Interviewer: How does a small helical binder grip a site that mixes greasy helix faces, charged side chains and an extended loop? The target is a bacterial HEAT repeat-containing protein, and the binder is a 77-residue miniprotein.

Target sequence: MNPQLIYEEPKPITEKEVFEAIEKNDVERLLMIPIELGFHHDNWRFIQDISVRLSEHSDPSVRANSLFGIEYAARFKGRIEKNIVKPVLLRALADEVPQVSHRAEETIEAINHLMNWNIGGAASQKAREKKKLETLQKDNDSK

Starting binder: GEEEVQRIVDKILSQEPKEENRKRLIKLDPSVASKSDEEVAEFLKELVNETLKNGMKMSALEGINIEVLVKMFKPKQ

Backbone model:
Amino acid sequence: MNPQLIYEEPKPITEKEVFEAIEKNDVERLLMIPIELGFHHDNWRFIQDISVRLSEHSDPSVRANSLFGIEYAARFKGRIEKNIVKPVLLRALADEVPQVSHRAEETIEAINHLMNWNIGGAASQKAREKKKLETLQKDNDSK
Amino acid sequence: GEEEVQRIVDKILSQEPKEENRKRLIKLDPSVASKSDEEVAEFLKELVNETLKNGMKMSALEGINIEVLVKMFKPKQ
């Protein structure tokens, strides 16, 4: 059976709800928080700071999704702090889980375009290439 | 236009292996289990078009993962 698609727009989330989800470590909720904040929350610094906090979560999907919060703060609110987000983005580029590092590549590309920045220049490109080679070698070793 | 939507669909599909894309889409609609790769891409295009019809900006969908996109819809079951 192929029932009709029912769209459910991401709803605004309160700061209280954000902190409750963090306190309970509610992974399913944490996955969506960066998106919900990016779409609806007015305070770019709150969006950035929550995203930074979630970027260090033990769940790789939460870490990867946190980067959307940083991107959306830049894209939709027009402001992020380079000294705060650059270390987060570079750490995510080096993440062992490809879901995270691939999301970081996309986020860095978007941020550089939106902000006219050059995060991930030659040195960072070398780090990304080294990480990719290590992943390929790790796969070969495990076989 | 149509070309831009197709580009977004292709980019979303490239974020994870085909097997993971299917697994996530099946959570939304079990009929995905019997779809060809082309039919899966068409199903994803329907999702993207539906979000756009409801006011979502194309730039917000660029490179989004399927798990987030799927959560924008009520599961069929």

Designer: It has to cover the hydrophobic patches while finding partners for the polar groups it buries. All structures and binding changes here are computed, and none is confirmed by measurement. At the start, the binder's tail runs along the target's N-terminal loop, while its fifth and sixth helices meet the target's helices.

Interviewer: Binder Glu16, in a loop, grazes target Gln99. With E16T, would binding get stronger?

Designer: No, it is predicted to stay about the same. Threonine finds no lasting partner, and the old contact was probably too marginal to matter. The starting design remains the current lead.

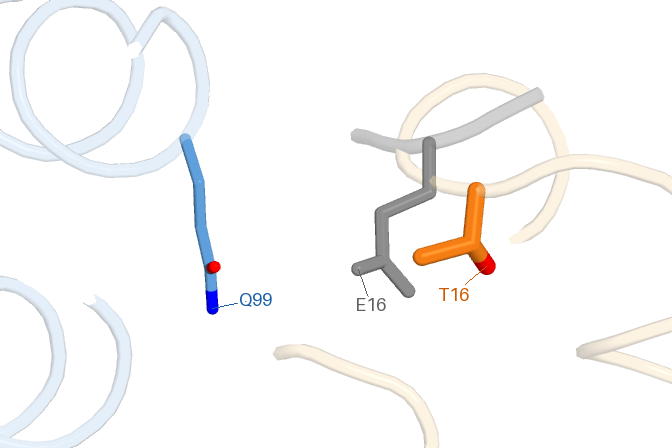
E16T beside target Gln99, with the old side chain gray, the new one orange and the target's residues blue. Only one of the repeated predictions is pictured each time, with dashes for its possible hydrogen bonds; only those that persist from model to model count as bonds in the text.

Interviewer: Gln15, in the binder's first helix, brushes target Glu106. Is the binder improved by Q15E?

Designer: It appears not; the prediction hardly changes, so Gln15 stays. The glutamate makes no stable contact, and may be far enough from the target's acid to escape repulsion.

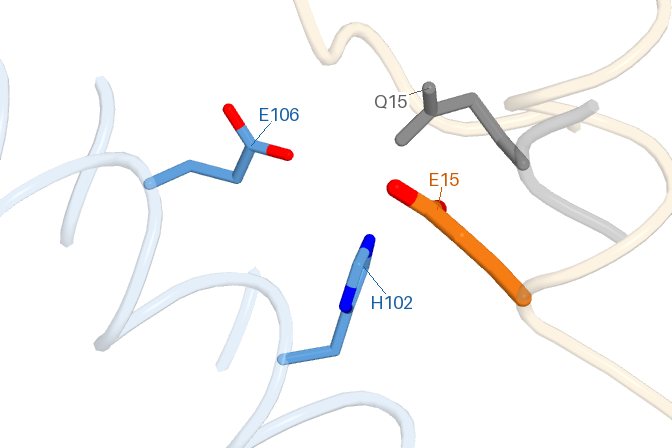
Q15E with target His102 and Glu106.

Interviewer: Glu67, in the binder's sixth helix, lightly touches target Leu31 and Ser61. Should I expect E67Q to leave binding intact, or change it?

Designer: Change it, for the better, in the prediction. Glutamine packs against target Leu31 and hydrogen-bonds to target Ser61, while some contacts elsewhere rearrange. A neutral amide is probably easier to bury beside a leucine than a charged carboxylate. This variant becomes the current lead.

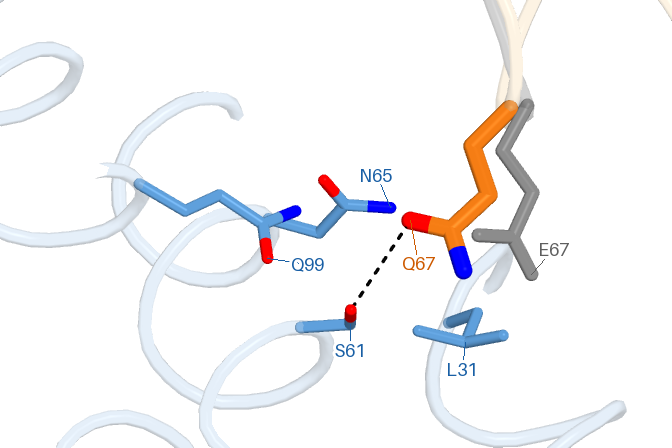
E67Q with target Leu31, Ser61, Asn65 and Gln99.

Interviewer: Binder Asn54, in the fourth helix, rests on target Tyr7. Would N54K, with Q67K replacing that new glutamine, strengthen binding?

Designer: No, it is predicted to weaken, and neither is kept. Lys54 still lies on target Tyr7, but Lys67 loses the hydrogen bond and only skims target Leu31 and Ser61. Restoring a charge there may be costly, though either substitution could be responsible.

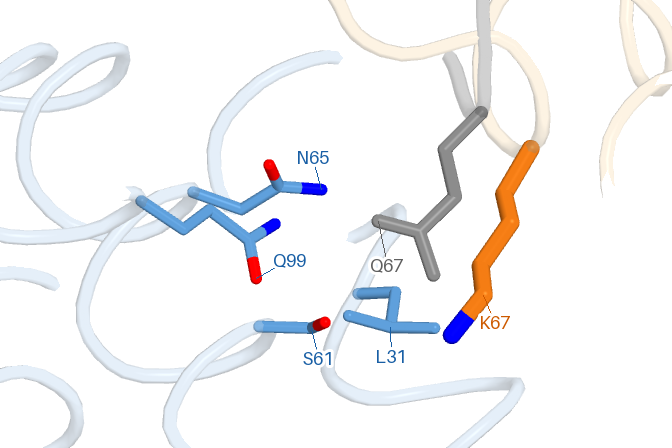
Q67K with target Leu31, Ser61, Asn65 and Gln99.

Interviewer: In the binder's fifth helix, Ser59 grazes target Arg75 and Phe76. Binder Ala60 packs against target Phe39 and Phe76, with a backbone hydrogen bond to target Tyr72. Do S59E and A60I improve things?

Designer: It appears so: predicted binding improves, and both join the current lead. Glu59 only brushes target Arg75, while Ile60 sits against both phenylalanines without that backbone bond. A larger hydrophobic side chain plausibly fills this aromatic patch better, but the pair alone cannot assign credit.

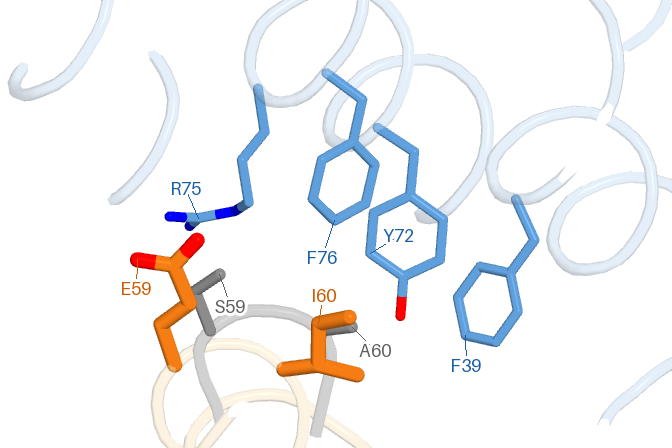
A60I and S59E with target Phe39, Tyr72, Arg75 and Phe76.

Interviewer: Lys11, in the binder's first helix, forms a salt bridge with target Glu106. In the tail, binder Lys76 lies against target Gln4 and Ile6, pairing backbones with Gln4. Would K11Y with K76E leave binding intact?

Designer: They change it for the worse, as modelled, so both lysines stay. Tyr11 gives up the salt bridge for glancing contact with target Arg103 and Glu106. Glu76 holds on to target Gln4 but leaves Ile6. Either loss could matter, as could removing positive charge near an acidic target.

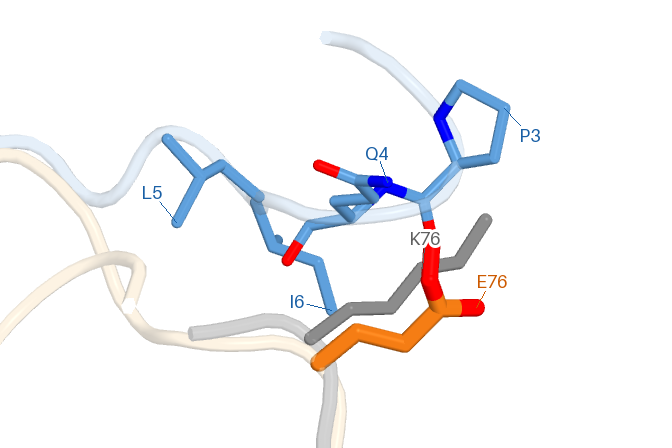
K76E with target Pro3, Gln4, Leu5 and Ile6.

Interviewer: Binder Asn54 still rests on target Tyr7, and binder Gln67 now hydrogen-bonds to target Ser61 and Gln99. With N54R and Q67Y, would binding get stronger?

Designer: No, the prediction is weaker binding, and the pair is dropped. Arg54 stays on target Tyr7. Tyr67 packs against target Leu31 but makes neither hydrogen bond, and binder Gly63 loses its backbone bond to target Arg103. The ring may fit poorly, though the arginine could share the blame.

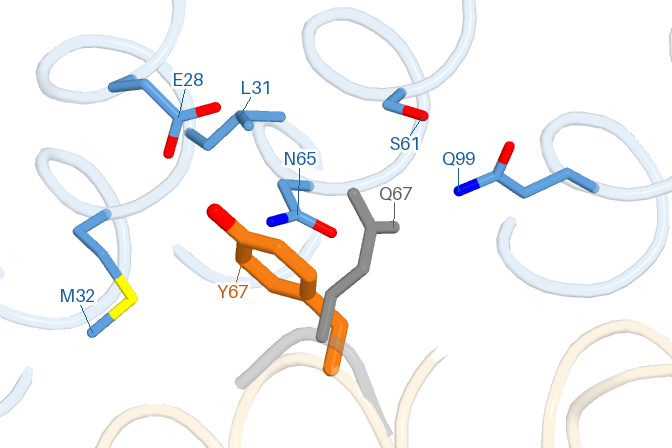
Q67Y with target Glu28, Leu31, Met32, Ser61, Asn65 and Gln99.

Interviewer: Glu62, in the binder's fifth helix, has no regular partner on the target. Is the binder improved by E62K?

Designer: It appears so in the prediction, and Lys62 enters the current lead. It makes only fleeting contact with target Glu106, so direct contacts explain little. Reversing the charge may ease longer-range repulsion from the target's acidic residues.

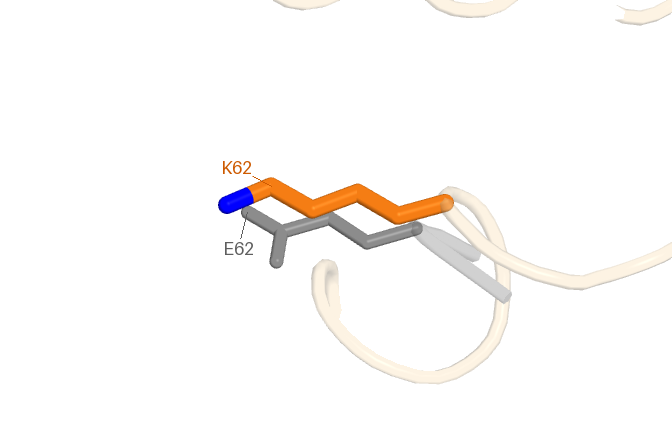
E62K, with no target residue close enough to be drawn.

Interviewer: Binder Ile60 sits against target Phe39 and Phe76. Should I expect I60A, a return to alanine, to leave binding intact?

Designer: Expect a change for the worse. Alanine touches both rings and target Tyr72, even recovering the backbone bond, while binder Gln67 loses its bond to target Gln99. This isolates position 60 and suggests that hydrophobic bulk is worth more than the recovered bond. Ile60 stays.

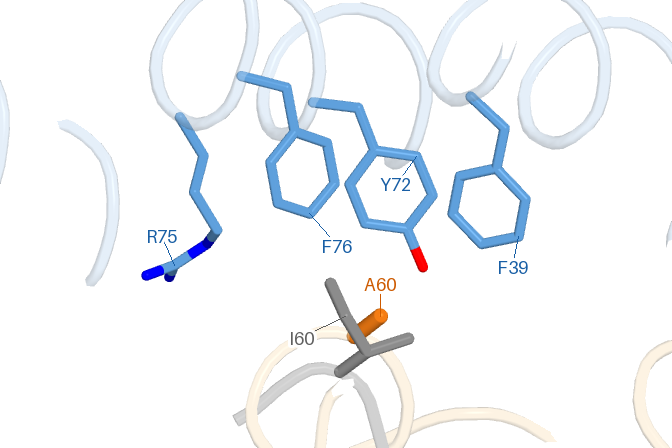
I60A with target Phe39, Tyr72, Arg75 and Phe76.

Interviewer: Lys74, in the binder's tail, pairs backbones with target Ile6 and lies against Ile6 and Glu8. Would K74R strengthen binding?

Designer: No, computed binding stays about level, and the lysine is retained. Arginine preserves those contacts and adds a salt bridge to target Glu8. An exposed ion pair competes with water, which may be why it earns so little.

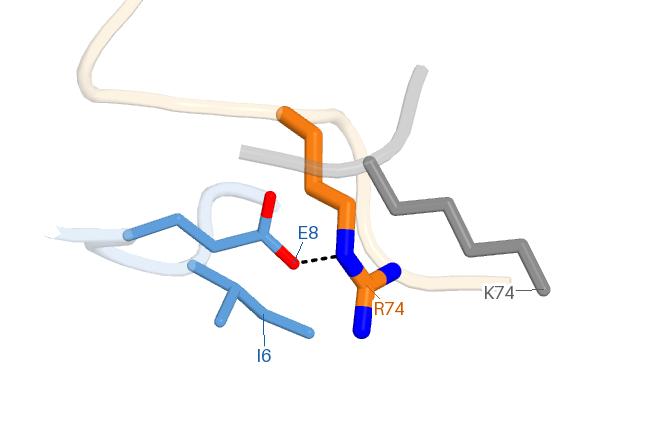
K74R with target Ile6 and Glu8.

Interviewer: Glu46, in the binder's fourth helix, touches target Asn2, and binder Ile60 still meets target Phe39 and Phe76. Is E46K with I60A an improvement?

Designer: It appears not; predicted binding worsens sharply, and both are discarded. Lys46 contacts target Leu5 instead, while Ala60 behaves as before. The drop exceeds that for I60A alone, so E46K probably adds a cost that the contacts don't explain. Positive charge does not seem to help everywhere.

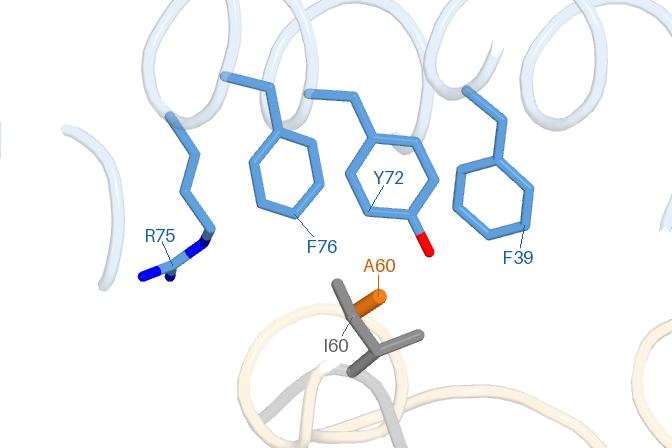
I60A, in the variant also carrying E46K, with target Phe39, Tyr72, Arg75 and Phe76.

Interviewer: Binder Phe43, in the fourth helix, packs against target Leu5, and binder Phe73, in the tail, against target Leu5 and Tyr7. Would F43Y with F73Y leave binding intact, or change it?

Designer: Leave it intact, by the prediction, so the current lead stands. Tyr73 keeps target Tyr7, and Tyr43 grazes target Asn2 and Leu5. Both loosen their hold on that leucine, but binder Leu28 now meets it, which may compensate.

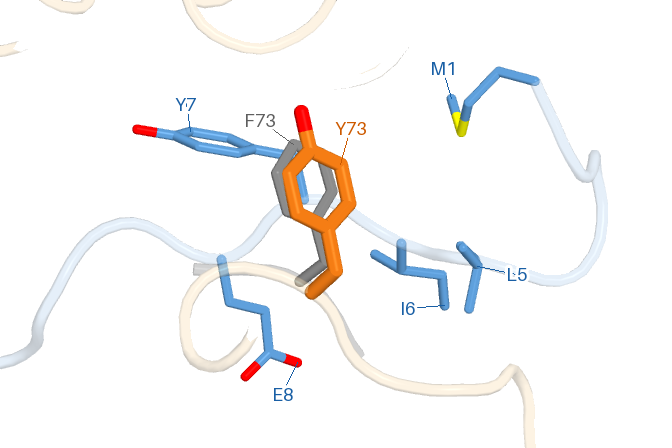
F73Y with target Met1, Leu5, Ile6, Tyr7 and Glu8.

Interviewer: Binder Gln67 hydrogen-bonds to target Gln99 in the current lead. With Q67Y alone, would binding get stronger?

Designer: No, it is predicted to become much weaker. Tyrosine again trades hydrogen bonding for packing against target Leu31, and here no second substitution clouds the result. The spot seems to suit a slim, neutral polar group, so Gln67 stays.

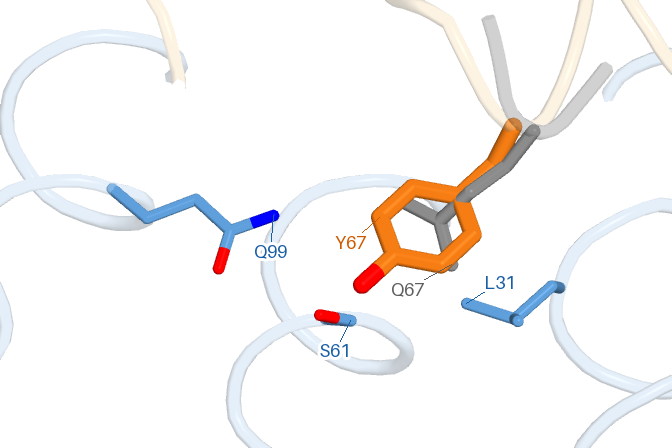
Q67Y with target Leu31, Ser61 and Gln99.

Interviewer: Leu61, in the binder's fifth helix, makes no lasting target contact, and binder Ile64, in the following loop, brushes target Phe68 and Tyr72. Is the binder improved by L61V and I64F?

Designer: It appears so; modelled binding improves, and the current lead takes both. Val61 stays clear of the target, and Phe64 lightly touches target Phe39, Phe68 and Tyr72. Binder Met56 gains target Glu9 and binder Ile60 gains target Arg75, although binder Lys71 loses its salt bridge to target Glu28. The pair may seat this region better, but neither can be credited separately.

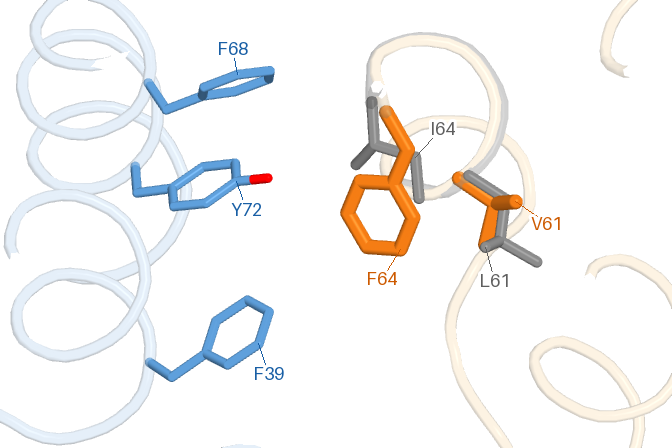
I64F and L61V with target Phe39, Phe68 and Tyr72.

Interviewer: Val48, in the binder's fourth helix, has no steady contact with the target, while binder Lys76 lies against target Gln4 and Leu5. Should I expect V48A with K76F to change binding?

Designer: Yes, greatly for the worse in the prediction, and neither is adopted. Phe76 touches target Gln4 and Ile6 and pairs backbones with Gln4, but the binder shifts position, losing those new Met56 and Ile60 contacts. Shrinking Val48 might loosen the binder's own fold, or the ring might displace its tail.

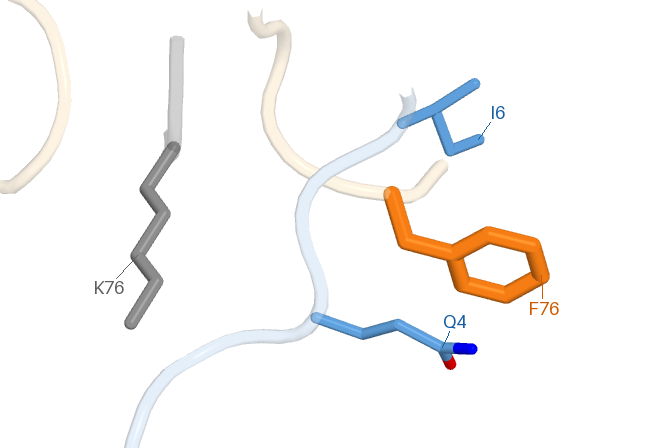
K76F with target Gln4 and Ile6, with the old binder laid onto the new pose.

Interviewer: Binder Glu59 skims target Arg75, and Val68, in the binder's sixth helix, packs against target Ile35. Would E59Y with V68K strengthen binding?

Designer: No, it is predicted to weaken severely, and the variant is set aside. It yields no reliable binding arrangement, so new contacts cannot be read. Forcing a charge against a hydrophobic helix face is a plausible cause, though the tyrosine may contribute.

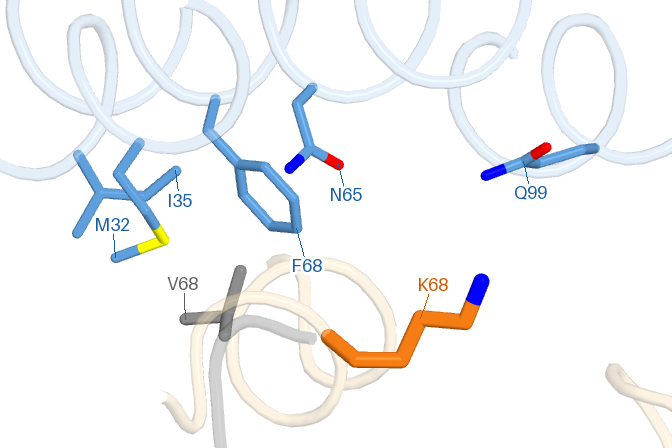
V68K with target Met32, Ile35, Asn65, Phe68 and Gln99, with the variant laid onto the earlier design's pose.

Interviewer: Gly63, in the binder's fifth helix, makes a backbone hydrogen bond to target Arg103, and binder Gln77, at the tail's tip, has no stable partner. Do G63L and Q77E improve the binder?

Designer: It appears not; predicted binding falls a long way, and both are dropped. Leu63 keeps the bond and adds contacts with target Phe68, Glu71 and Tyr72, while binder Ile60 loses target Arg75. Glu77 remains unengaged. The leucine may crowd a close approach that glycine allows, although the added acid cannot be ruled out.

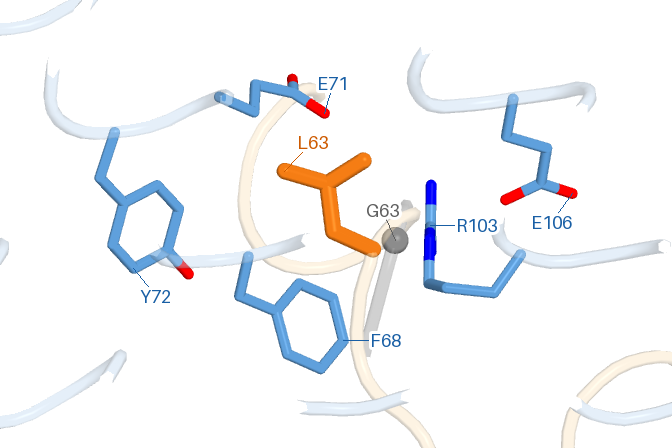
G63L with target Phe68, Glu71, Tyr72, Arg103 and Glu106.

Interviewer: Which design comes out best overall?

Designer: The one carrying S59E, A60I, L61V, E62K, I64F and E67Q. It is predicted to bind far better than the start, with a confidently modelled interface.

Final binder: GEEEVQRIVDKILSQEPKEENRKRLIKLDPSVASKSDEEVAEFLKELVNETLKNGMKMEIVKGFNIQVLVKMFKPKQ

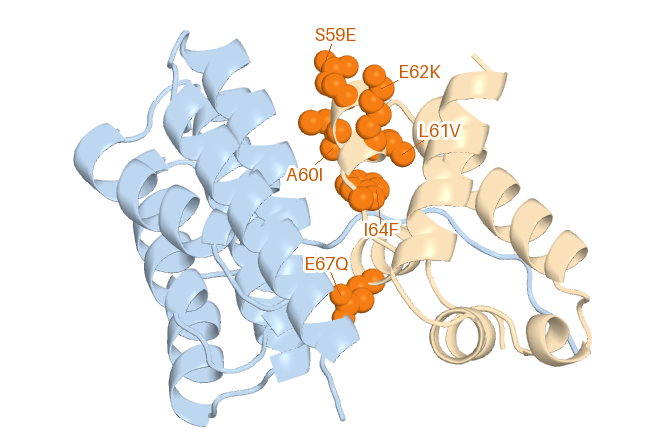
The whole final complex, with the target pale blue, the binder pale orange and side chains that differ from the start as orange spheres.

Interviewer: What does this target want from a binder?

Designer: The predictions favor a tail that pairs backbones with the target's N-terminal loop, through binder Met72 and Lys74. Binder Leu28, Phe43 and Phe73 cover target Leu5, while binder Thr51 and Asn54 rest on target Tyr7. Tyrosines at binder positions 43 and 73 are tolerated, as is arginine at 74.

On the target's helices, they favor hydrophobic side chains: binder Ile60 at the aromatic patch around target Phe76, binder Met56 and Met72 on target Phe39, and binder Val68 on target Ile35. Single substitutions support isoleucine over alanine at binder position 60, lysine over glutamate at 62, and glutamine over glutamate or tyrosine at 67.

Paired substitutions suggest, less firmly, keeping the binder's Val61 with Phe64, its tiny Gly63, its Glu46, Val48 and Lys76, and Lys11 opposite target Glu106. The predictions argue against putting charge on the hydrophobic face, crowding close approaches with bulky groups, or assuming that an extra contact means tighter binding.